The surface covered by this nanobody was a patch of beta strands and adjoining loops on a starch/carbohydrate-binding module (Family 53) from Eubacteriales. It offered exposed backbone, small nonpolar side chains, a glutamine and a positively charged lysine.

Target sequence: MNGGKYAQYGVYCNPEVVEKGKVVNLTYEGILAQHGADRVFACIGYGPNTRWTDVSFIEMRKVGPQKFESQFAVTSKGNLNVAFKDSAGHWDNNNGQNYVFASK

Starting nanobody: QVQLVESGGGLVQAGGSLRLSCAASGRSFNDYSMGWFRQAPGKEREFVAAIFRISSFAYYADSVKGRFTISRDNAKNTVYLQMNSLKPEDTAVYYCAAIDKNEQSILEEDYLYWGQGTQVTVSS

This is the structural model for those sequences.
């Protein structure tokens, strides 16, 4: 069905190309959720993946046993960079590469 | 094309509640997502809330999150804004606006159709 850029990791951003002033729907059903996390936070930032700007944490809403969602407005230009954290301090950062969504 | 008419504005004391309504005329209501903006005297019009058609979620400005609730009744072609715990800083003209259902935006320039506005005044 939906093959999204990071579908094999359970990470989805809709739309996949982001734009300042638009709202995106971020979905997480990756390794933290699969291992039973009750709370998941998205850490988001903008620009080069090696130098994030406007970094913030968003607590995601649990919408199923292993599925989390959040909606947020894109506040800065540049690619959207995402990593995930659970309440126990475990990270899913795509083996250090993070989850990166192109910007227009 | 859609025509939008807001109602329900008025004078209310701080801490009070109001419910705004936005009636849409035309059979194309389902082609649009709906939002609310507000403009206080001497300020730029700012985003308040939207209910997006394709993703079926509501999105709120931080200043109203937890206090305001947007909802949509497709049978009545009407969008509501329930405003609770009102503060003097919520005083503004409130505008209903329509955006293409495929857009999810907080930018007023992306909204195609606008109502006339309804005044909300919150006294301290």

Residues are numbered sequentially along each chain, not by an antibody scheme. All structures and outcomes here were computed from a structural model, so they are plausible predictions that have not been verified by measurement.

At the start, the binder's CDR2 loop placed F52, F57 and Y59 against target V23. F57 and Y59 also touched target Q71, and Y59 extended to target F72 and A73, hydrogen bonding to the latter's backbone. In CDR3, Q104 and I106 paired their backbones with target V23 and G21, respectively. Binder I106 and L107 rested on G21, while E103 and D110 formed salt bridges with target K22. This design was the first running best.

## Round 1: position 57

Mutating F to Q at position 57 was predicted to weaken binding greatly. The phenylalanine had lain against target V23 and Q71, and with glutamine the nanobody could not be placed reliably. A flexible, polar side chain probably covered the valine less well than the ring had.

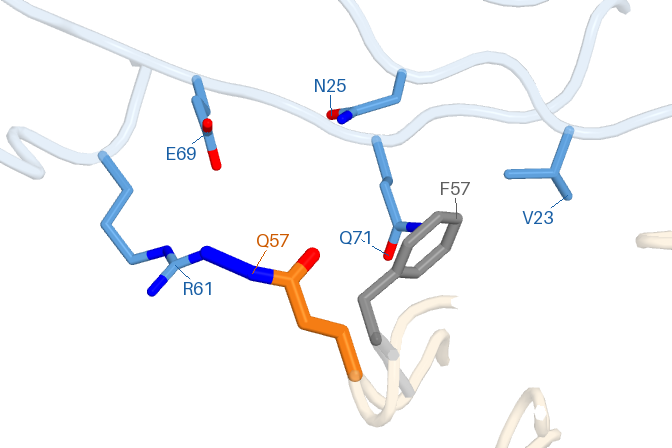
F to Q at position 57, with the old side chain in gray, the new one in orange, and target V23, N25, R61, E69 and Q71 in blue. Here and below, any dashes link polar atoms that lie close in one sampled model; a bond that most other predictions lack is treated as absent in the text.

## Round 2: position 57

With F to N at position 57, predicted affinity was much lower than for the running best. No dependable binding arrangement emerged. Asparagine carries the same amide as glutamine on a shorter stem, so it may likewise have failed to replace the ring's nonpolar contact with target V23.

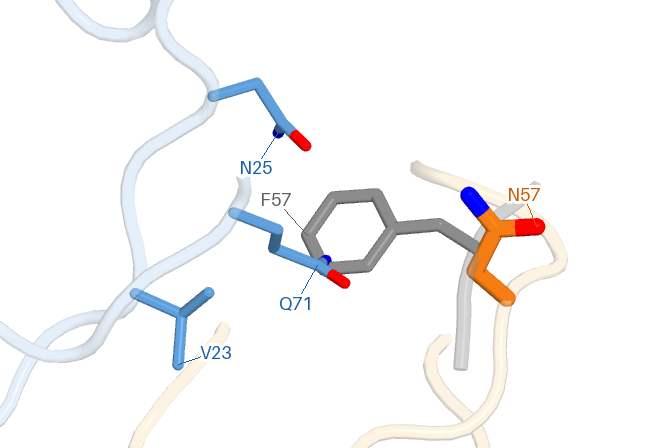
F to N at position 57, beside target V23, N25 and Q71.

## Round 3: position 107

Changing L to F at position 107 sent computed binding sharply down. This CDR3 leucine had rested on target G21, and the variant's position on the target was uncertain. Glycine lets a partner come very close to the backbone, and a larger, rigid ring may not have fitted that close approach.

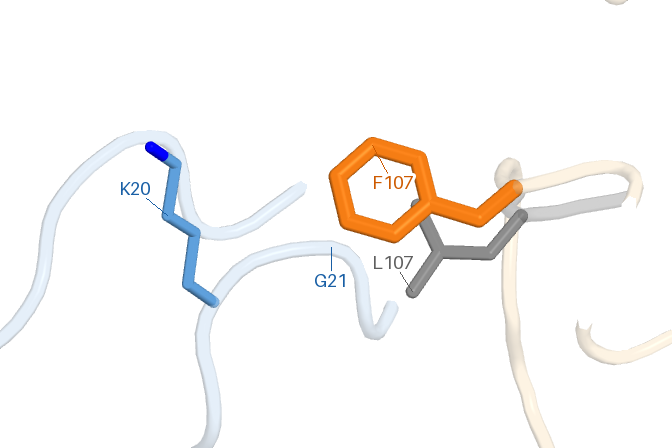
L to F at position 107, near target K20 and G21.

## Round 4: positions 52 and 59

A variant combining F to W at position 52 with Y to G at position 59 was predicted to bind far worse. Both original rings had touched target V23, and the tyrosine had also spanned target Q71 to A73. The model found no convincing complex. Removing so broad a contact was a plausible cause, although this round did not separate the mutations.

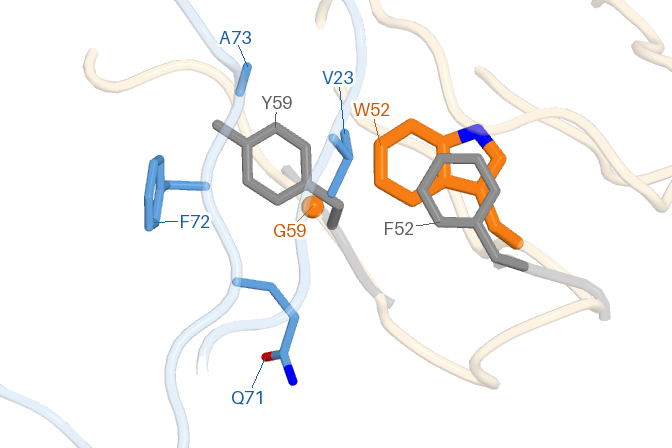
F to W at position 52 and Y to G at position 59, with target V23, Q71, F72 and A73.

## Round 5: positions 52 and 106

Together, F to H at position 52 and I to V at position 106 were predicted to weaken binding severely. Histidine is more polar than the phenylalanine that had met target V23, and valine is shorter than the isoleucine that had covered target G21. Either could have loosened the packing, but there was no reliable structure to tell which.

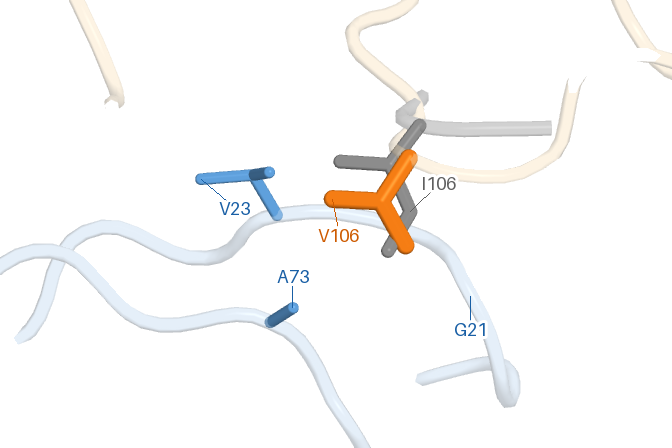
I to V at position 106, with target G21, V23 and A73.

## Round 6: position 106

Computed binding went down steeply after I to N at position 106. The isoleucine had met target G21 through both packing and a backbone hydrogen bond, whereas the variant had no well-defined placement. Asparagine retains the backbone groups needed for that bond, which suggested that the nonpolar side chain mattered in its own right.

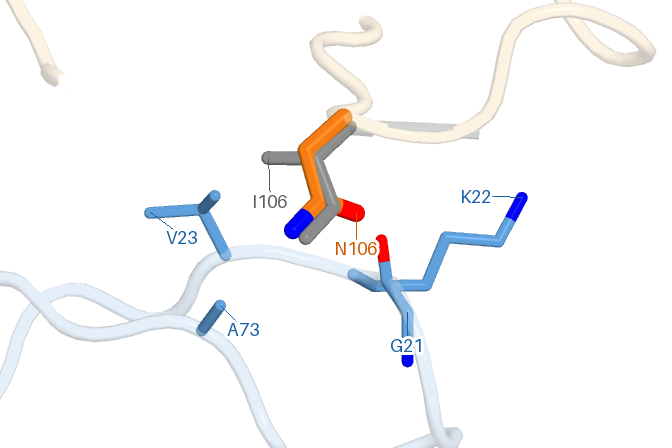
I to N at position 106, overlaid on the earlier design's pose beside target G21, K22, V23 and A73.

## Round 7: position 107

Predicted affinity was lower with L to S at position 107. Serine is small and polar and probably could not cover target G21 as leucine had, though the modelled complex was too uncertain to show this. Taken with the phenylalanine result, this pointed to a preference for a medium-sized aliphatic side chain. The starting design remained the running best.

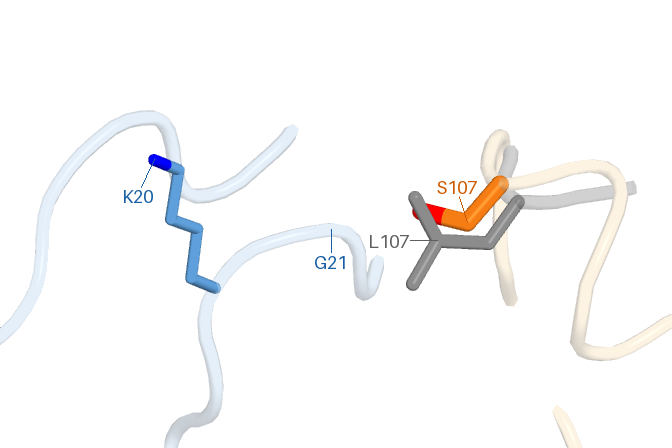
L to S at position 107, near target K20 and G21.

## Round 8: position 104

Mutating Q to R at position 104 was predicted to strengthen binding. This CDR3 residue kept its backbone pairing with target V23 but gave up the glutamine's additional hydrogen bond to that backbone. The arginine instead lay against target N14 and hydrogen bonded to its side chain and backbone. Its length and its donor-rich tip apparently let it engage a further part of the surface. The mutation was carried forward.

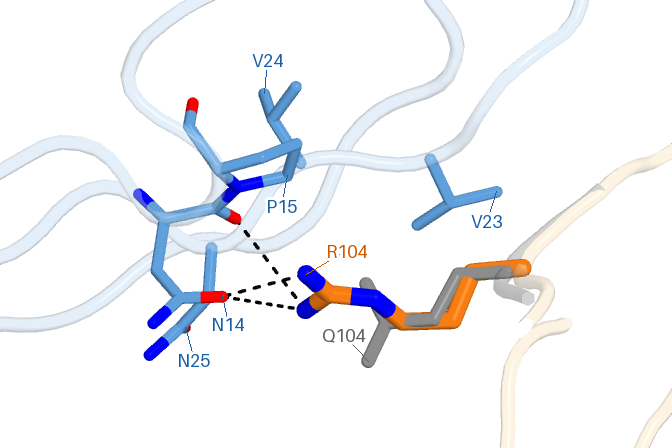
Q to R at position 104, with target N14, P15, V23, V24 and N25.

## Round 9: position 105

With S to W at position 105, the nanobody was predicted to bind much worse. In the running best, the serine had hydrogen bonded to the backbone of target G21 and nestled against target K22. The variant could not be positioned with confidence. Tryptophan lacks the hydroxyl and was probably too bulky for a site so near the target backbone.

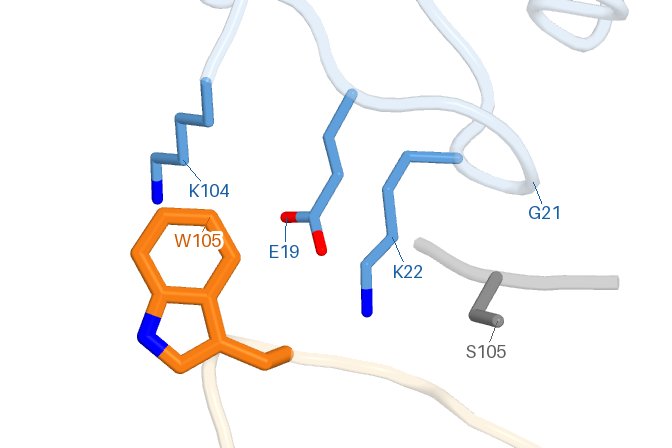
S to W at position 105, overlaid on the earlier design's pose with target E19, G21, K22 and K104.

## Round 10: positions 52 and 103

Pairing F to W at position 52 with E to D at position 103 made computed binding go up. Tryptophan preserved the contact with target V23 and added a hydrogen bond to target Q71, which a phenylalanine ring cannot offer. Aspartate maintained the salt bridge to target K22 with a shorter side chain.

Nearby, the backbone of binder A58 gained a hydrogen bond to target Q71, while F57 lost contact with target V23 and Y59 stopped packing against target A73. The new bonds to Q71 offered a likely explanation, but this round alone could not apportion the gain. Both mutations entered the running best.

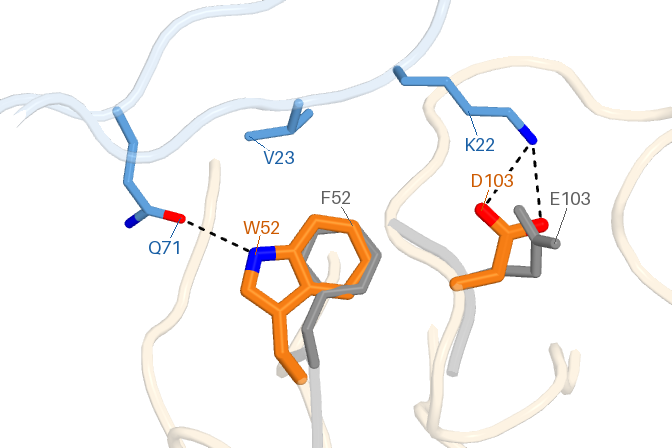
F to W at position 52 and E to D at position 103, with target K22, V23 and Q71.

## Round 11: position 106

Predicted affinity was far lower after I to H at position 106. By now the isoleucine touched target A73 as well as G21, and its replacement left no trustworthy complex. Like asparagine, histidine presumably brought polar atoms and an unsuitable shape to this small nonpolar patch.

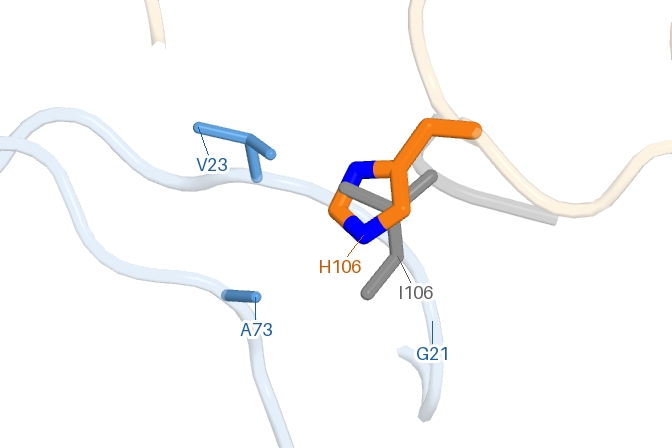
I to H at position 106, overlaid on the earlier design's pose near target G21, V23 and A73.

## Round 12: position 103

The mutation D to Y at position 103 was predicted to weaken binding substantially. The salt bridge with target K22 disappeared, and the tyrosine found no lasting contact of its own. Binder S105 gained packing against K22, evidently too little to compensate. Since both glutamate and aspartate had paired with this lysine, negative charge seemed to be the important property.

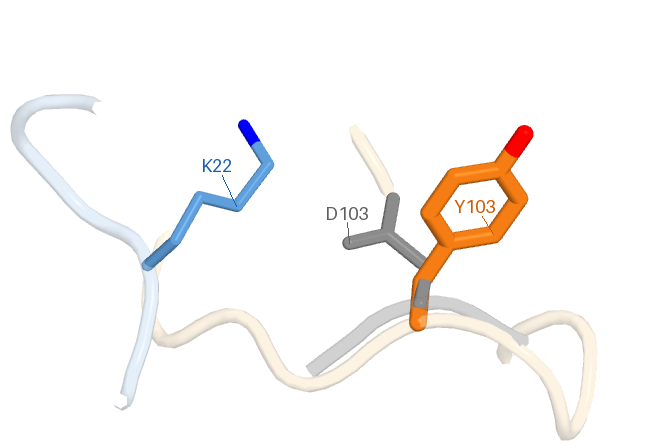
D to Y at position 103, beside target K22.

## Round 13: position 57

When F to Q at position 57 was made in the current running best, the variant was predicted to bind better. Glutamine lay against target Q71 as phenylalanine had, and binder R104 lost its hydrogen bond to the side chain of target N14, so the contacts did not explain the gain.

The same mutation had been very costly in round 1, when F57 still touched target V23. That contact had gone in round 10, which may have made the ring dispensable. A mutation's effect can thus depend on the sequence around it. Q57 was kept.

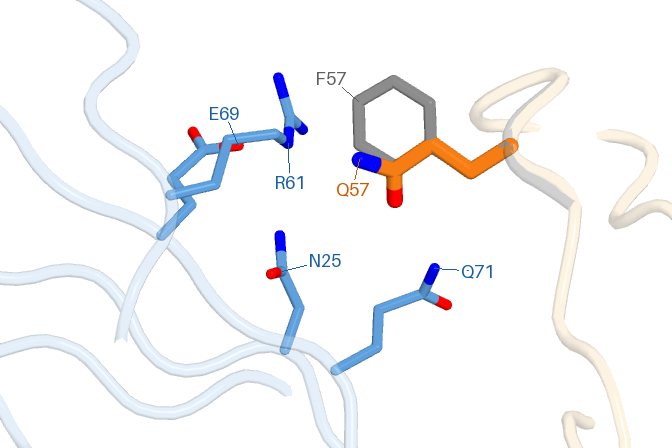
F to Q at position 57, with target N25, R61, E69 and Q71.

## Round 14: positions 55 and 56

Computed binding went down with S to D at position 55 plus S to N at position 56. Neither CDR2 position touched the target consistently, before or after. The losses appeared in CDR3, where R104 and S105 no longer hydrogen bonded to the backbones of target N14 and G21, and I106 left target A73. The pair may have shifted how the nanobody sat.

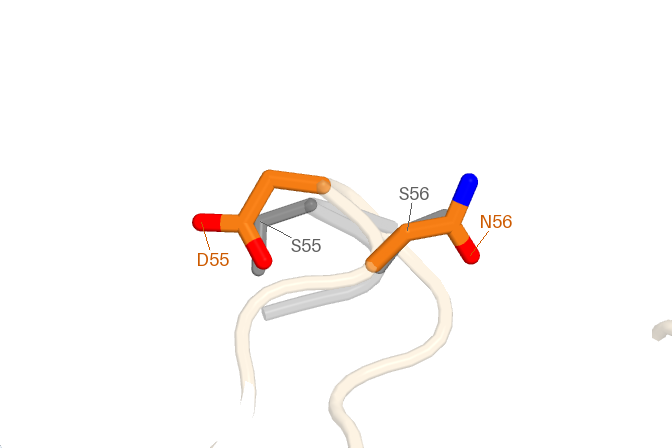
S to D at position 55 and S to N at position 56, with no target residue near enough to draw.

## Round 15: position 52

Reverting W to F at position 52 gave a lower predicted affinity. The ring still met target V23, but its hydrogen bond to target Q71 was gone, as was that from binder S105 to target G21. A new bond from Q57 to target N25 and new packing of R104 against target P15 and V23 did not offset this. The single reversion supported a contribution from tryptophan itself, probably through its ring NH, and W52 stayed.

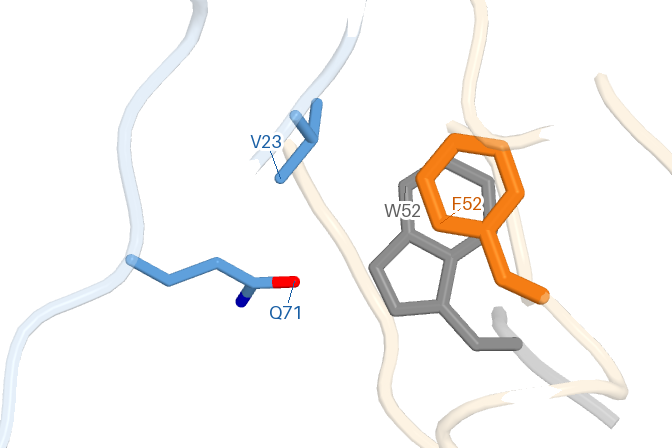
W to F at position 52, beside target V23 and Q71.

## Round 16: positions 54 and 55

Combining I to T at position 54 with S to D at position 55 left computed binding essentially unchanged. Neither the old nor the new side chains engaged the target steadily. Binder Q57 gained a hydrogen bond to target Q71 while R104 lost its bond to the backbone of target N14, changes that may have balanced. The pair was not adopted.

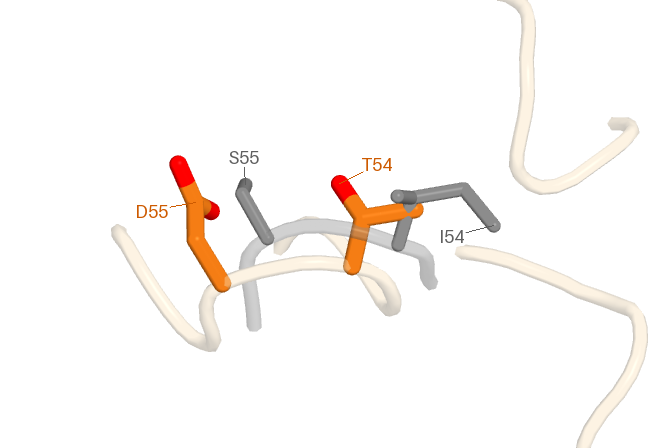
I to T at position 54 and S to D at position 55, with no target residue close enough to show.

## Round 17: position 56

On its own, S to N at position 56 was predicted to make little difference to binding. The residue still had no stable partner on the target, although binder R104 regained its bond to the side chain of target N14. This suggested that the decline in round 14 had not come from N56 alone. The running best was retained.

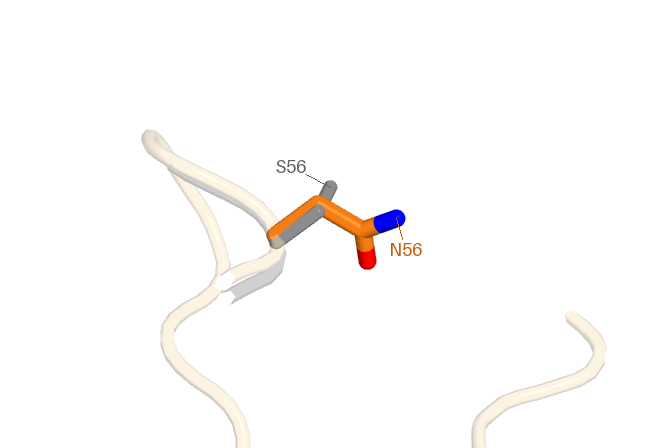
S to N at position 56, with no target residue within drawing range.

## Round 18: positions 54 and 56

Predicted affinity stayed about level with I to T at position 54 and S to N at position 56. Both positions remained without persistent target contacts, and binder Q57 lost its packing against target Q71 at no evident cost. Neither mutation was carried forward.

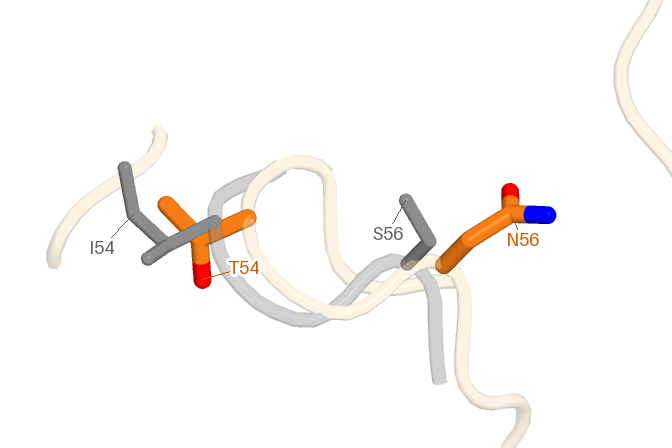
I to T at position 54 and S to N at position 56, with no target residue near enough to appear.

## The resulting design

The best design overall was the one from round 13: QVQLVESGGGLVQAGGSLRLSCAASGRSFNDYSMGWFRQAPGKEREFVAAIWRISSQAYYADSVKGRFTISRDNAKNTVYLQMNSLKPEDTAVYYCAAIDKNDRSILEEDYLYWGQGTQVTVSS

It carried F to W at position 52, F to Q at position 57, E to D at position 103 and Q to R at position 104. It was predicted to bind far better than the starting nanobody, and its interface was modelled with confidence.

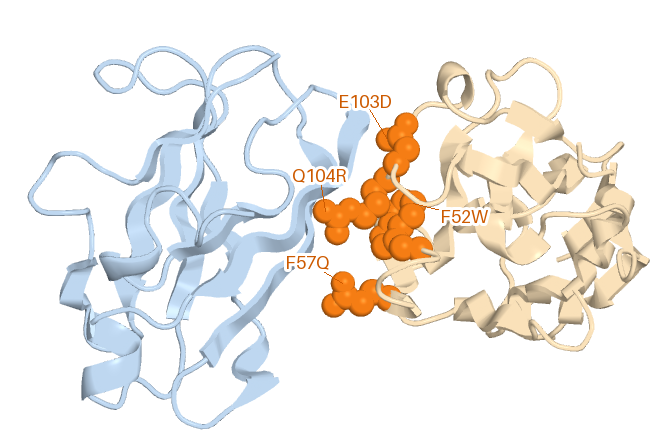
The whole final complex, with the target in pale blue, the binder in pale orange and the side chains that differ from the start as orange spheres.

## What this target wanted from a binder

In CDR2, the predictions favored aromatic side chains that could cover target V23 and also form a hydrogen bond: W52 to target Q71, and Y59 to the backbone of target A73. The case for Y59 rested mainly on its contacts, since it was never mutated alone. Glutamine was preferred at position 57 only after W52, D103 and R104 were in place. Positions 54 to 56 offered no gain, and D55 combined with N56 was unfavorable.

In CDR3, they favored a loop whose backbone paired with target G21 and V23. Along it, the preferred side chains were an acid at position 103, joining D110 at target K22, an arginine at 104 reaching target N14, a small serine at 105, and aliphatic I106 and L107 over target G21. They argued against losing the charge at 103, adding bulk at 105, putting polar residues at 106, or exchanging the leucine at 107 for an aromatic or small polar side chain.